Designing a minibinder against arsenate reductase

The starting design was a helical minibinder of 76 residues, set against a largely helical patch of its target, arsenate reductase.

Target sequence: MSNITIYHNPACGTSRNTLEMIRNSGSEPTIIHYLETPPSHDELVKLIADMGLTVREVLRKNVEPYEQLELDDDRFSDEQLIGFMLQFPILINRPIVVTPMGTRLCRPSEVVLDILPESQRGAFSKEDGERVVDDHGKKIKPSRE

Starting binder sequence: MLEALIEEFERAAREGRIAARSNVLIDRMARLAKREGEEEEIIRRIRALAESPELSEPLRIYAELKLRRFRRVIAQ

Predicted complex (target, then binder):
Amino acid sequence: MSNITIYHNPACGTSRNTLEMIRNSGSEPTIIHYLETPPSHDELVKLIADMGLTVREVLRKNVEPYEQLELDDDRFSDEQLIGFMLQFPILINRPIVVTPMGTRLCRPSEVVLDILPESQRGAFSKEDGERVVDDHGKKIKPSRE
Amino acid sequence: MLEALIEEFERAAREGRIAARSNVLIDRMARLAKREGEEEEIIRRIRALAESPELSEPLRIYAELKLRRFRRVIAQ
């Protein structure tokens, strides 16, 4: 049994597709609705570090606080940006998935496949019908035919 | 109208939120304050938020950004 956590936004299609790929590997993750129960400061710092991303790479841009706080301005330190994320959790990009194999920002959702301990149990398609995993549990390469 | 606008700004900040469309709100407050001669009173109220020990540092920074915007608009 694998210990998997997803920082989830149920209004986000990418977040929903990611959750269902975790379930398709036979695991039920701990689901954190981070907009209602945001991570602590130390938790968020660790998540960002474990993803191997800069703080700015974790910022969600097309949301009102990003514009209203003028976050494109490079004058803000990483600690200030983290403070903004904690105060306004909509600024945290999603979903973030933690498994024994690593931590990833799963955008696109199929990035989660890189850190799932167990194989997909069957074919998987996104909510929009895009096929991601074939009947043998193997990732389908996007290609034009 | 001016009092309602500054009260909305203050309420949002005290509730831990940014005001909806806060730049539009600030620009309207600036224009009304200039017309009514209330610039210094509105400055005092926004500055009080930016310096409030009861607000988190992110909210104080937010208030300071909006104070700077207010000053820019009233200077036009």

The binder's fourth helix laid P58, L59, I61, Y62 and L65 across a surface that included target L69, G83, F84 and F88. Binder I18 reached in from a loop, while S22 and N23, at the start of the second helix, hydrogen bonded to target Q68. All structures and outcomes here were computed rather than measured. Each mutant was compared with the parent sequence, the best design up to that point, and only an improvement was carried forward.

V24->A, in the second helix, seemed to enhance predicted affinity and became part of the parent sequence. Neither side chain kept in touch with the target, but neighbouring binder N23 now rested against target Q68, suggesting an indirect effect.

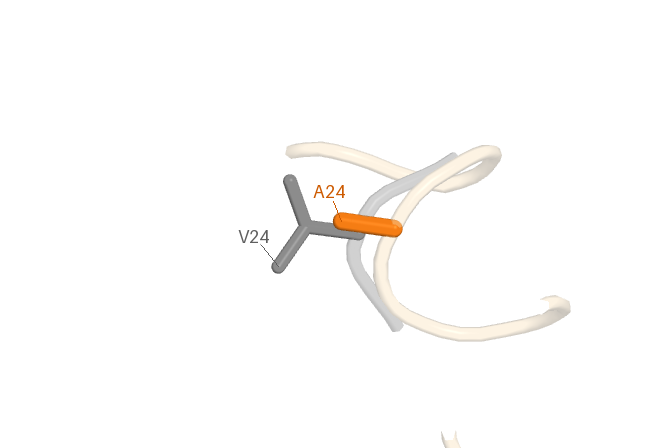
V24->A, with the old side chain gray and the new one orange; target residues, blue in other close-ups, are too distant to appear. In every panel, a dashed line is a polar contact in that particular model; the discussion ignores those that don't recur across predictions.

The loop mutation R21->G amounted to a downgrade to modelled binding. The backbone hydrogen bond to target E64 survived, so the contacts did not explain the loss, though glycine may have loosened the loop.

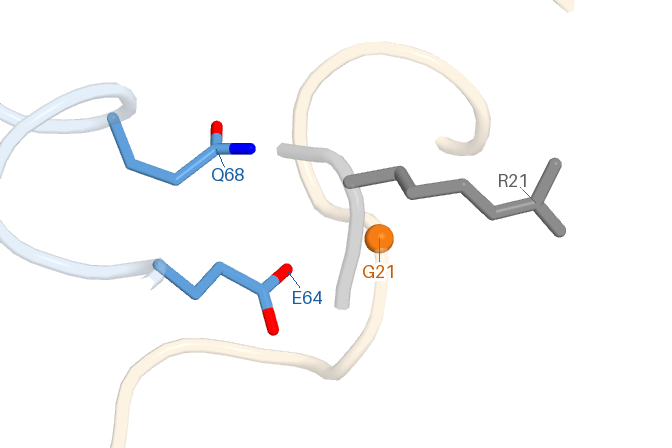
R21->G beside target E64 and Q68.

Versus the parent sequence, the A20->P mutant was predicted to be about as good a binder. Alanine and proline both merely grazed target E64 from the loop, and alanine was retained.

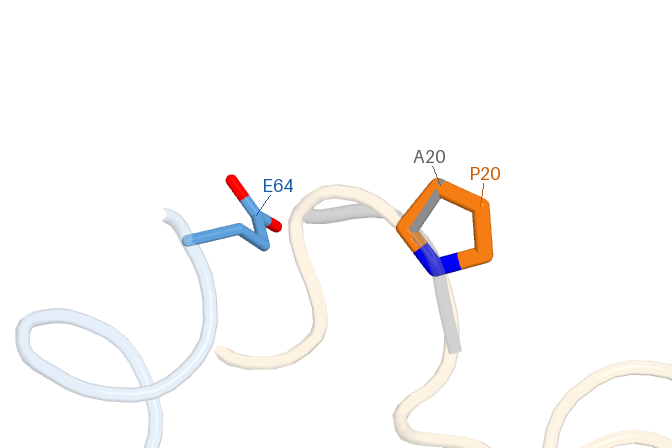
A20->P beside target E64.

According to the structural model, L65->T in the fourth helix decreased binding. Leucine had lain against target L69 and F76, whereas the smaller, polar threonine met E70. Binder L59 also left target F88, and new contacts elsewhere apparently did not repay the lost hydrophobic packing.

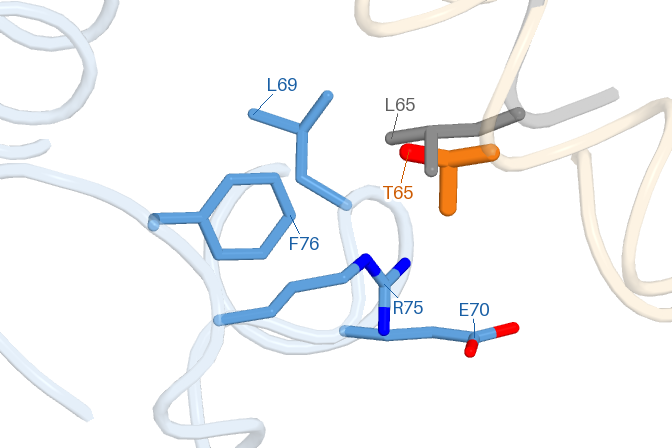
L65->T with target L69, E70, R75 and F76.

I18->K with P58->R seemed to diminish predicted affinity greatly, and the mutant could not be placed reliably on the target. Binder I18 had nestled among target P65, Q68, L69 and F88, and P58 against G83, F84 and Q87. Long, charged side chains probably suited these largely nonpolar sites poorly, although neither mutation was tried alone.

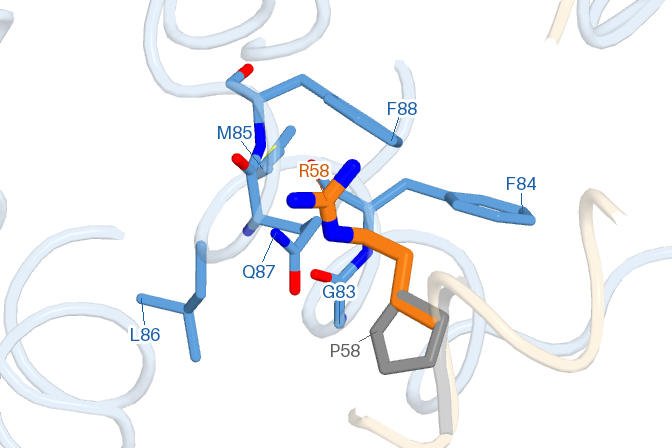
P58->R, overlaid on the parent's pose, with target G83, F84, Q87 and F88.

L59->F, in the fourth helix, was a large downgrade to computed binding. Phenylalanine touched target Q87 and F88 as leucine had, but the backbone of binder G16 lost its hydrogen bond to Q87. The bulkier ring may have disturbed the fit nearby.

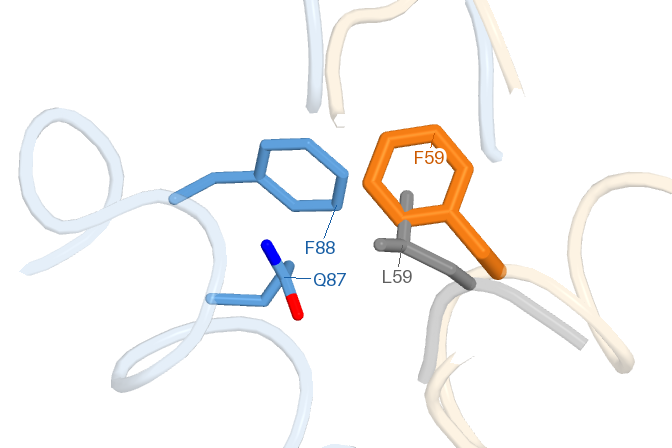
L59->F with target Q87 and F88.

Against the parent sequence, the mutant carrying N23->M and P58->Y was expected to bind far more weakly. Methionine lay against target E67 and Q68 but could not reproduce asparagine's side-chain hydrogen bond to Q68. Tyrosine extended to target Q80, which binder I61 stopped touching, and binder S22 lost its backbone bond to Q68. Either mutation could have been responsible.

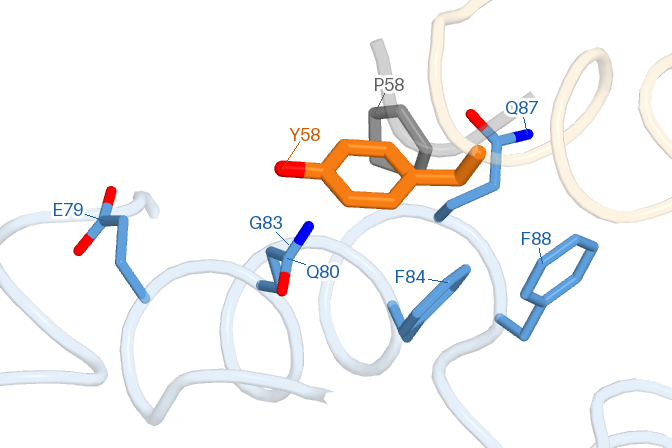
P58->Y with target Q80, G83, F84 and Q87.

In the structural model, the loop mutations I18->R and A20->K sharply decreased binding. Lysine settled against target E64, but arginine gave up isoleucine's seat among target P65, Q68, L69 and F88, only brushing F88. Binder N23 also lost a hydrogen bond to target Q68. Loss of the hydrophobic anchor was a plausible cause, though not an isolated one.

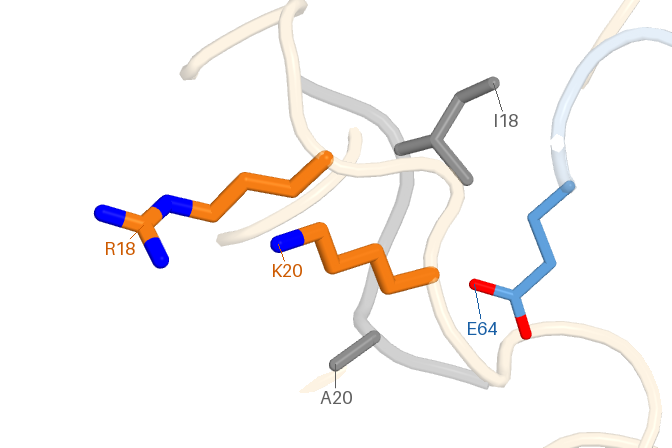
I18->R and A20->K near target E64, with the parent overlaid on the mutant's pose.

S22->A with L65->T appeared to enhance predicted affinity, and both entered the parent sequence. Alanine gave up serine's side-chain hydrogen bond to target Q68 but kept the backbone one, while threonine left target L69 and F76 and hydrogen bonded to R75. Binder N23 gained a bond to the backbone of target E67, and binder I61 and R68 settled against target F76 and R75, respectively. Since L65->T alone had been unfavorable, alanine at 22 evidently helped in this pairing, perhaps by letting the binder seat differently.

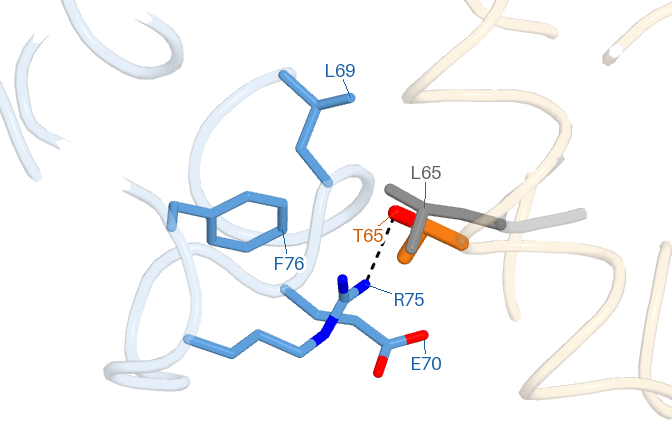
L65->T amid target L69, E70, R75 and F76.

K66->R, in the fourth helix, counted as a severe downgrade to modelled binding. Lysine had bonded to the backbone of target Q68 and formed a salt bridge with E70. Arginine kept the bond but not the bridge, and binder A22 and N23 lost hydrogen bonds to target Q68 and E67, respectively. Positive charge alone was apparently insufficient.

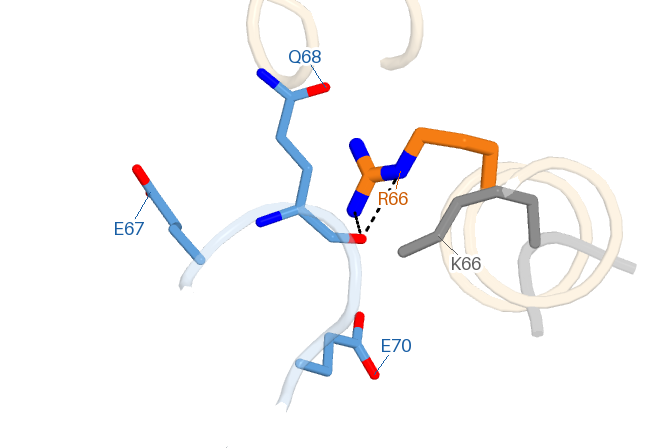
K66->R with target E67, Q68 and E70.

Compared with the parent sequence, the A22->H and N23->L mutant was predicted to be a much weaker binder, with no dependable placement on the target. The original residues had hydrogen bonded to target E67 and Q68. Leucine lacked asparagine's polar amide and histidine may have crowded the site, but their effects could not be separated.

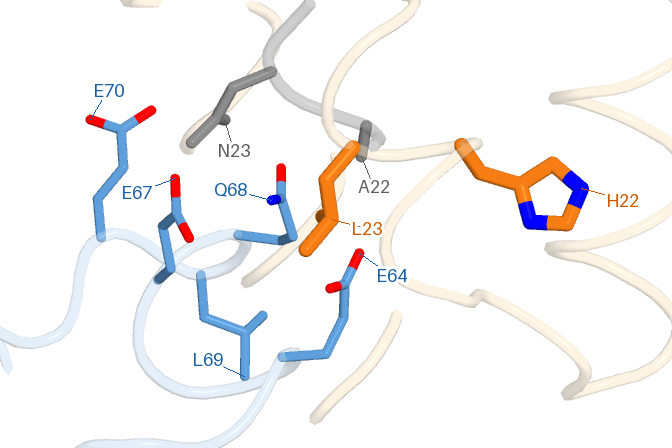
A22->H and N23->L, overlaid on the parent's pose, with target E64, E67, Q68, L69 and E70.

According to the model, A13->V in the first helix greatly decreased binding. Neither residue made lasting contact with the target, yet binder N23 lost its bond to the backbone of target E67. The branched valine may have disturbed the binder's own packing.

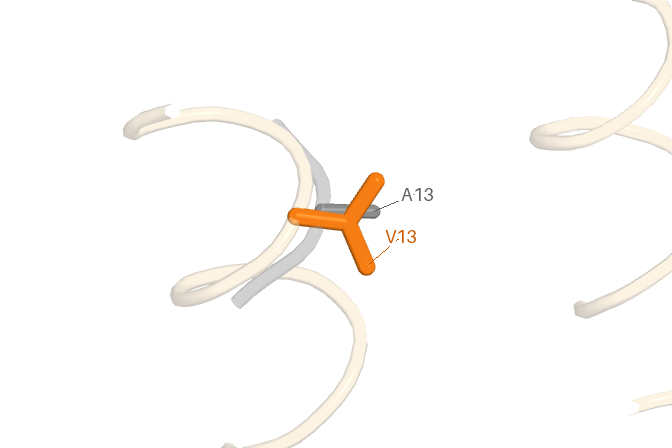
A13->V, with no target residue near enough to be drawn.

P58->H seemed to diminish computed affinity steeply. Proline had fitted against target G83, F84 and Q87, whereas histidine missed Q87, and binder S56 and L59 lost their hold on it too. A larger ring probably displaced this end of the fourth helix.

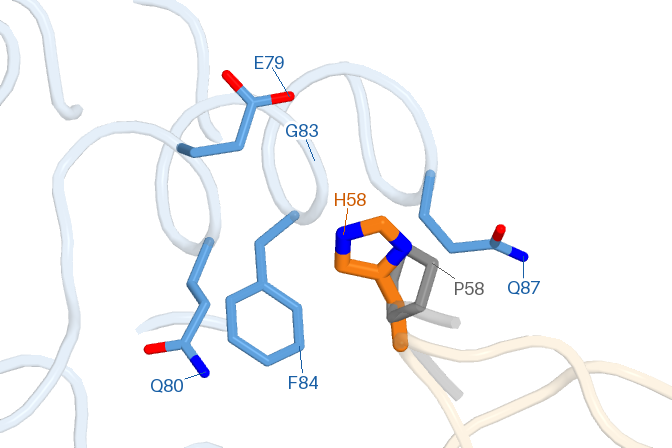
P58->H with target Q80, G83, F84 and Q87.

S56->P with K66->M represented a major downgrade to predicted binding. Proline, in the loop before the fourth helix, removed serine's hydrogen bond to target Q87. Uncharged methionine touched target Q68 but made neither lysine's hydrogen bond there nor its salt bridge with E70. Binder A22 and N23 also lost bonds to the target's E67 and Q68 segment.

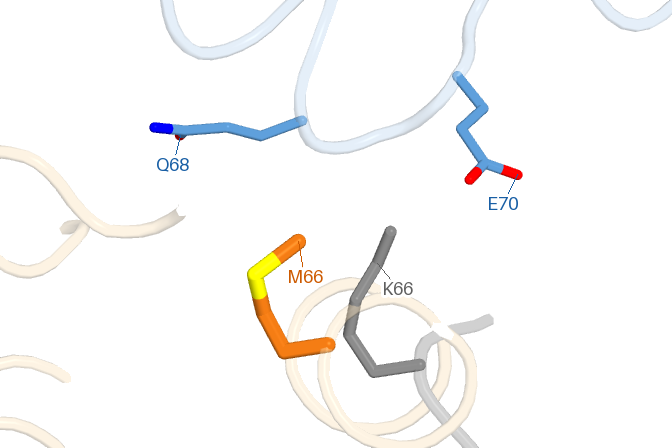
K66->M with target Q68 and E70.

Versus the parent sequence, the E54->A and S56->P mutant was expected to bind about equally well, and it was not kept. Loop position 54 had no stable target contact either way, and proline again forfeited the hydrogen bond to target Q87. Unless E54->A compensated, that bond was dispensable, which suggested that K66->M had done most of the harm in the preceding mutant.

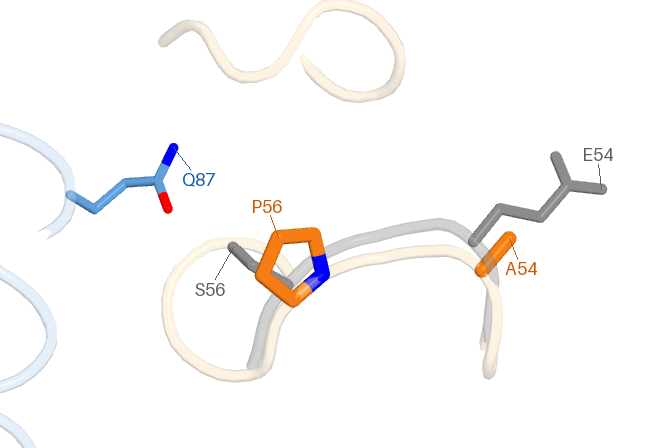
E54->A and S56->P near target Q87.

In the model, R21->N with S56->F strongly decreased binding. Asparagine preserved the backbone bond to target E64, while phenylalanine only skimmed Q87 in place of serine's hydrogen bond. Binder K66 lost its salt bridge with target E70, and binder A22 and N23 lost hydrogen bonds, suggesting a wider shift that could not be assigned to either mutation.

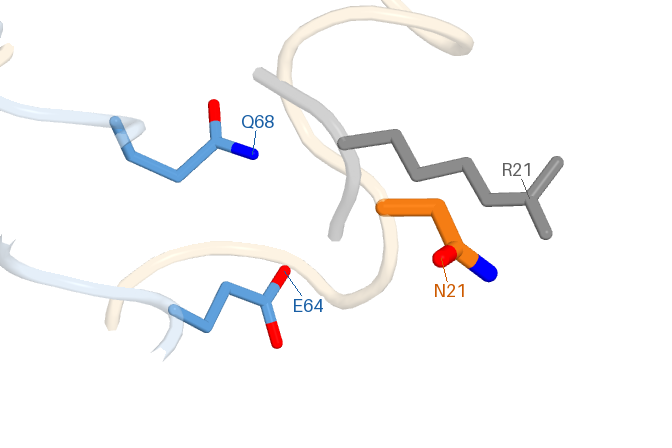
R21->N beside target E64 and Q68.

L59->Y appeared to diminish predicted affinity. Tyrosine kept leucine's contact with target Q87 and added F88, so the contacts offered no explanation. Taken with L59->F, the result suggested that an aromatic ring fitted this position poorly.

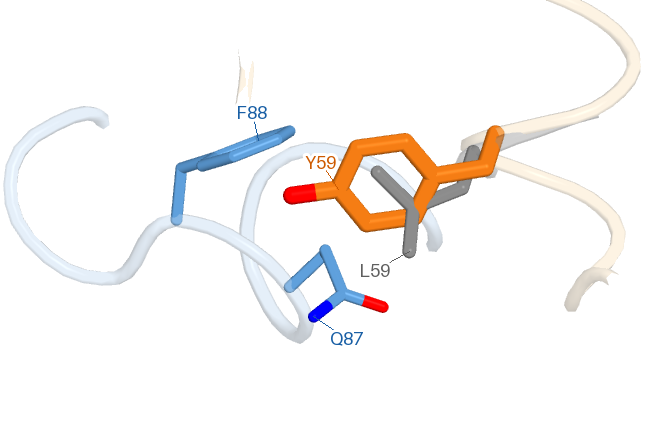
L59->Y with target Q87 and F88.

P58->I was a large downgrade to modelled binding. Isoleucine met target G83, F84 and Q87 just as proline had, but binder S56 and L59 both lost contact with Q87. Hydrophobicity apparently could not replace proline's compact shape and constrained backbone.

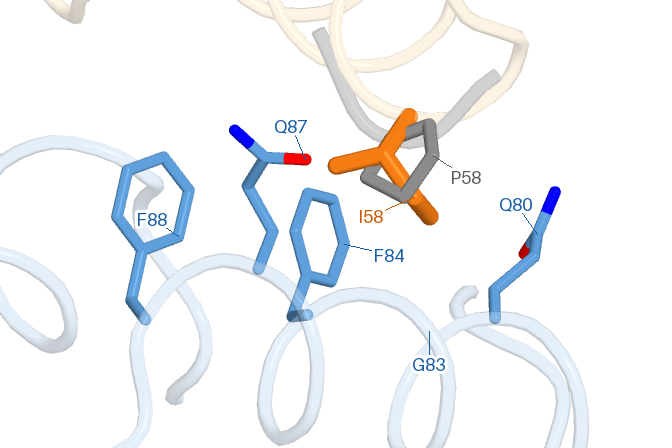
P58->I with target Q80, G83, F84, Q87 and F88.

The best design overall carried V24->A, S22->A and L65->T. It was predicted to bind far better than the starting design, through a confidently modelled interface.

Final binder sequence: MLEALIEEFERAAREGRIAARANALIDRMARLAKREGEEEEIIRRIRALAESPELSEPLRIYAETKLRRFRRVIAQ

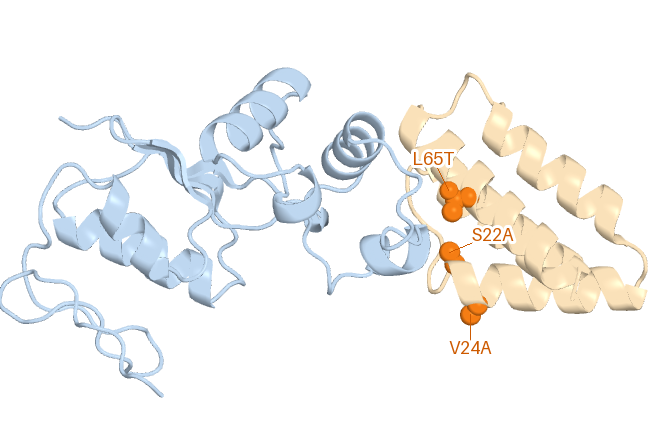
The final complex, with the target pale blue, the binder pale orange and the side chains changed from the start as orange spheres.

The predictions favored a binder that covered the target's nonpolar patch with closely fitted side chains. Binder I18 sat among target P65, L69 and F88, P58 against G83 and F84, L59 beside Q87, I61 against F76 and F84, and Y62 on L69. Around this core they favored polar partners: binder N23 for target E67 and Q68, T65 for target R75 when paired with A22, and K66 for target Q68 and E70, with binder R69 and R72 also forming salt bridges to E70. Small alanines suited binder positions 13, 22 and 24. The predictions disfavored replacing proline at 58, aromatic rings at 59, glycine at 21 and even the conservative arginine at 66. Less certainly, since the evidence came from double mutants, they also disfavored a positive charge at 18 and a nonpolar side chain at 23.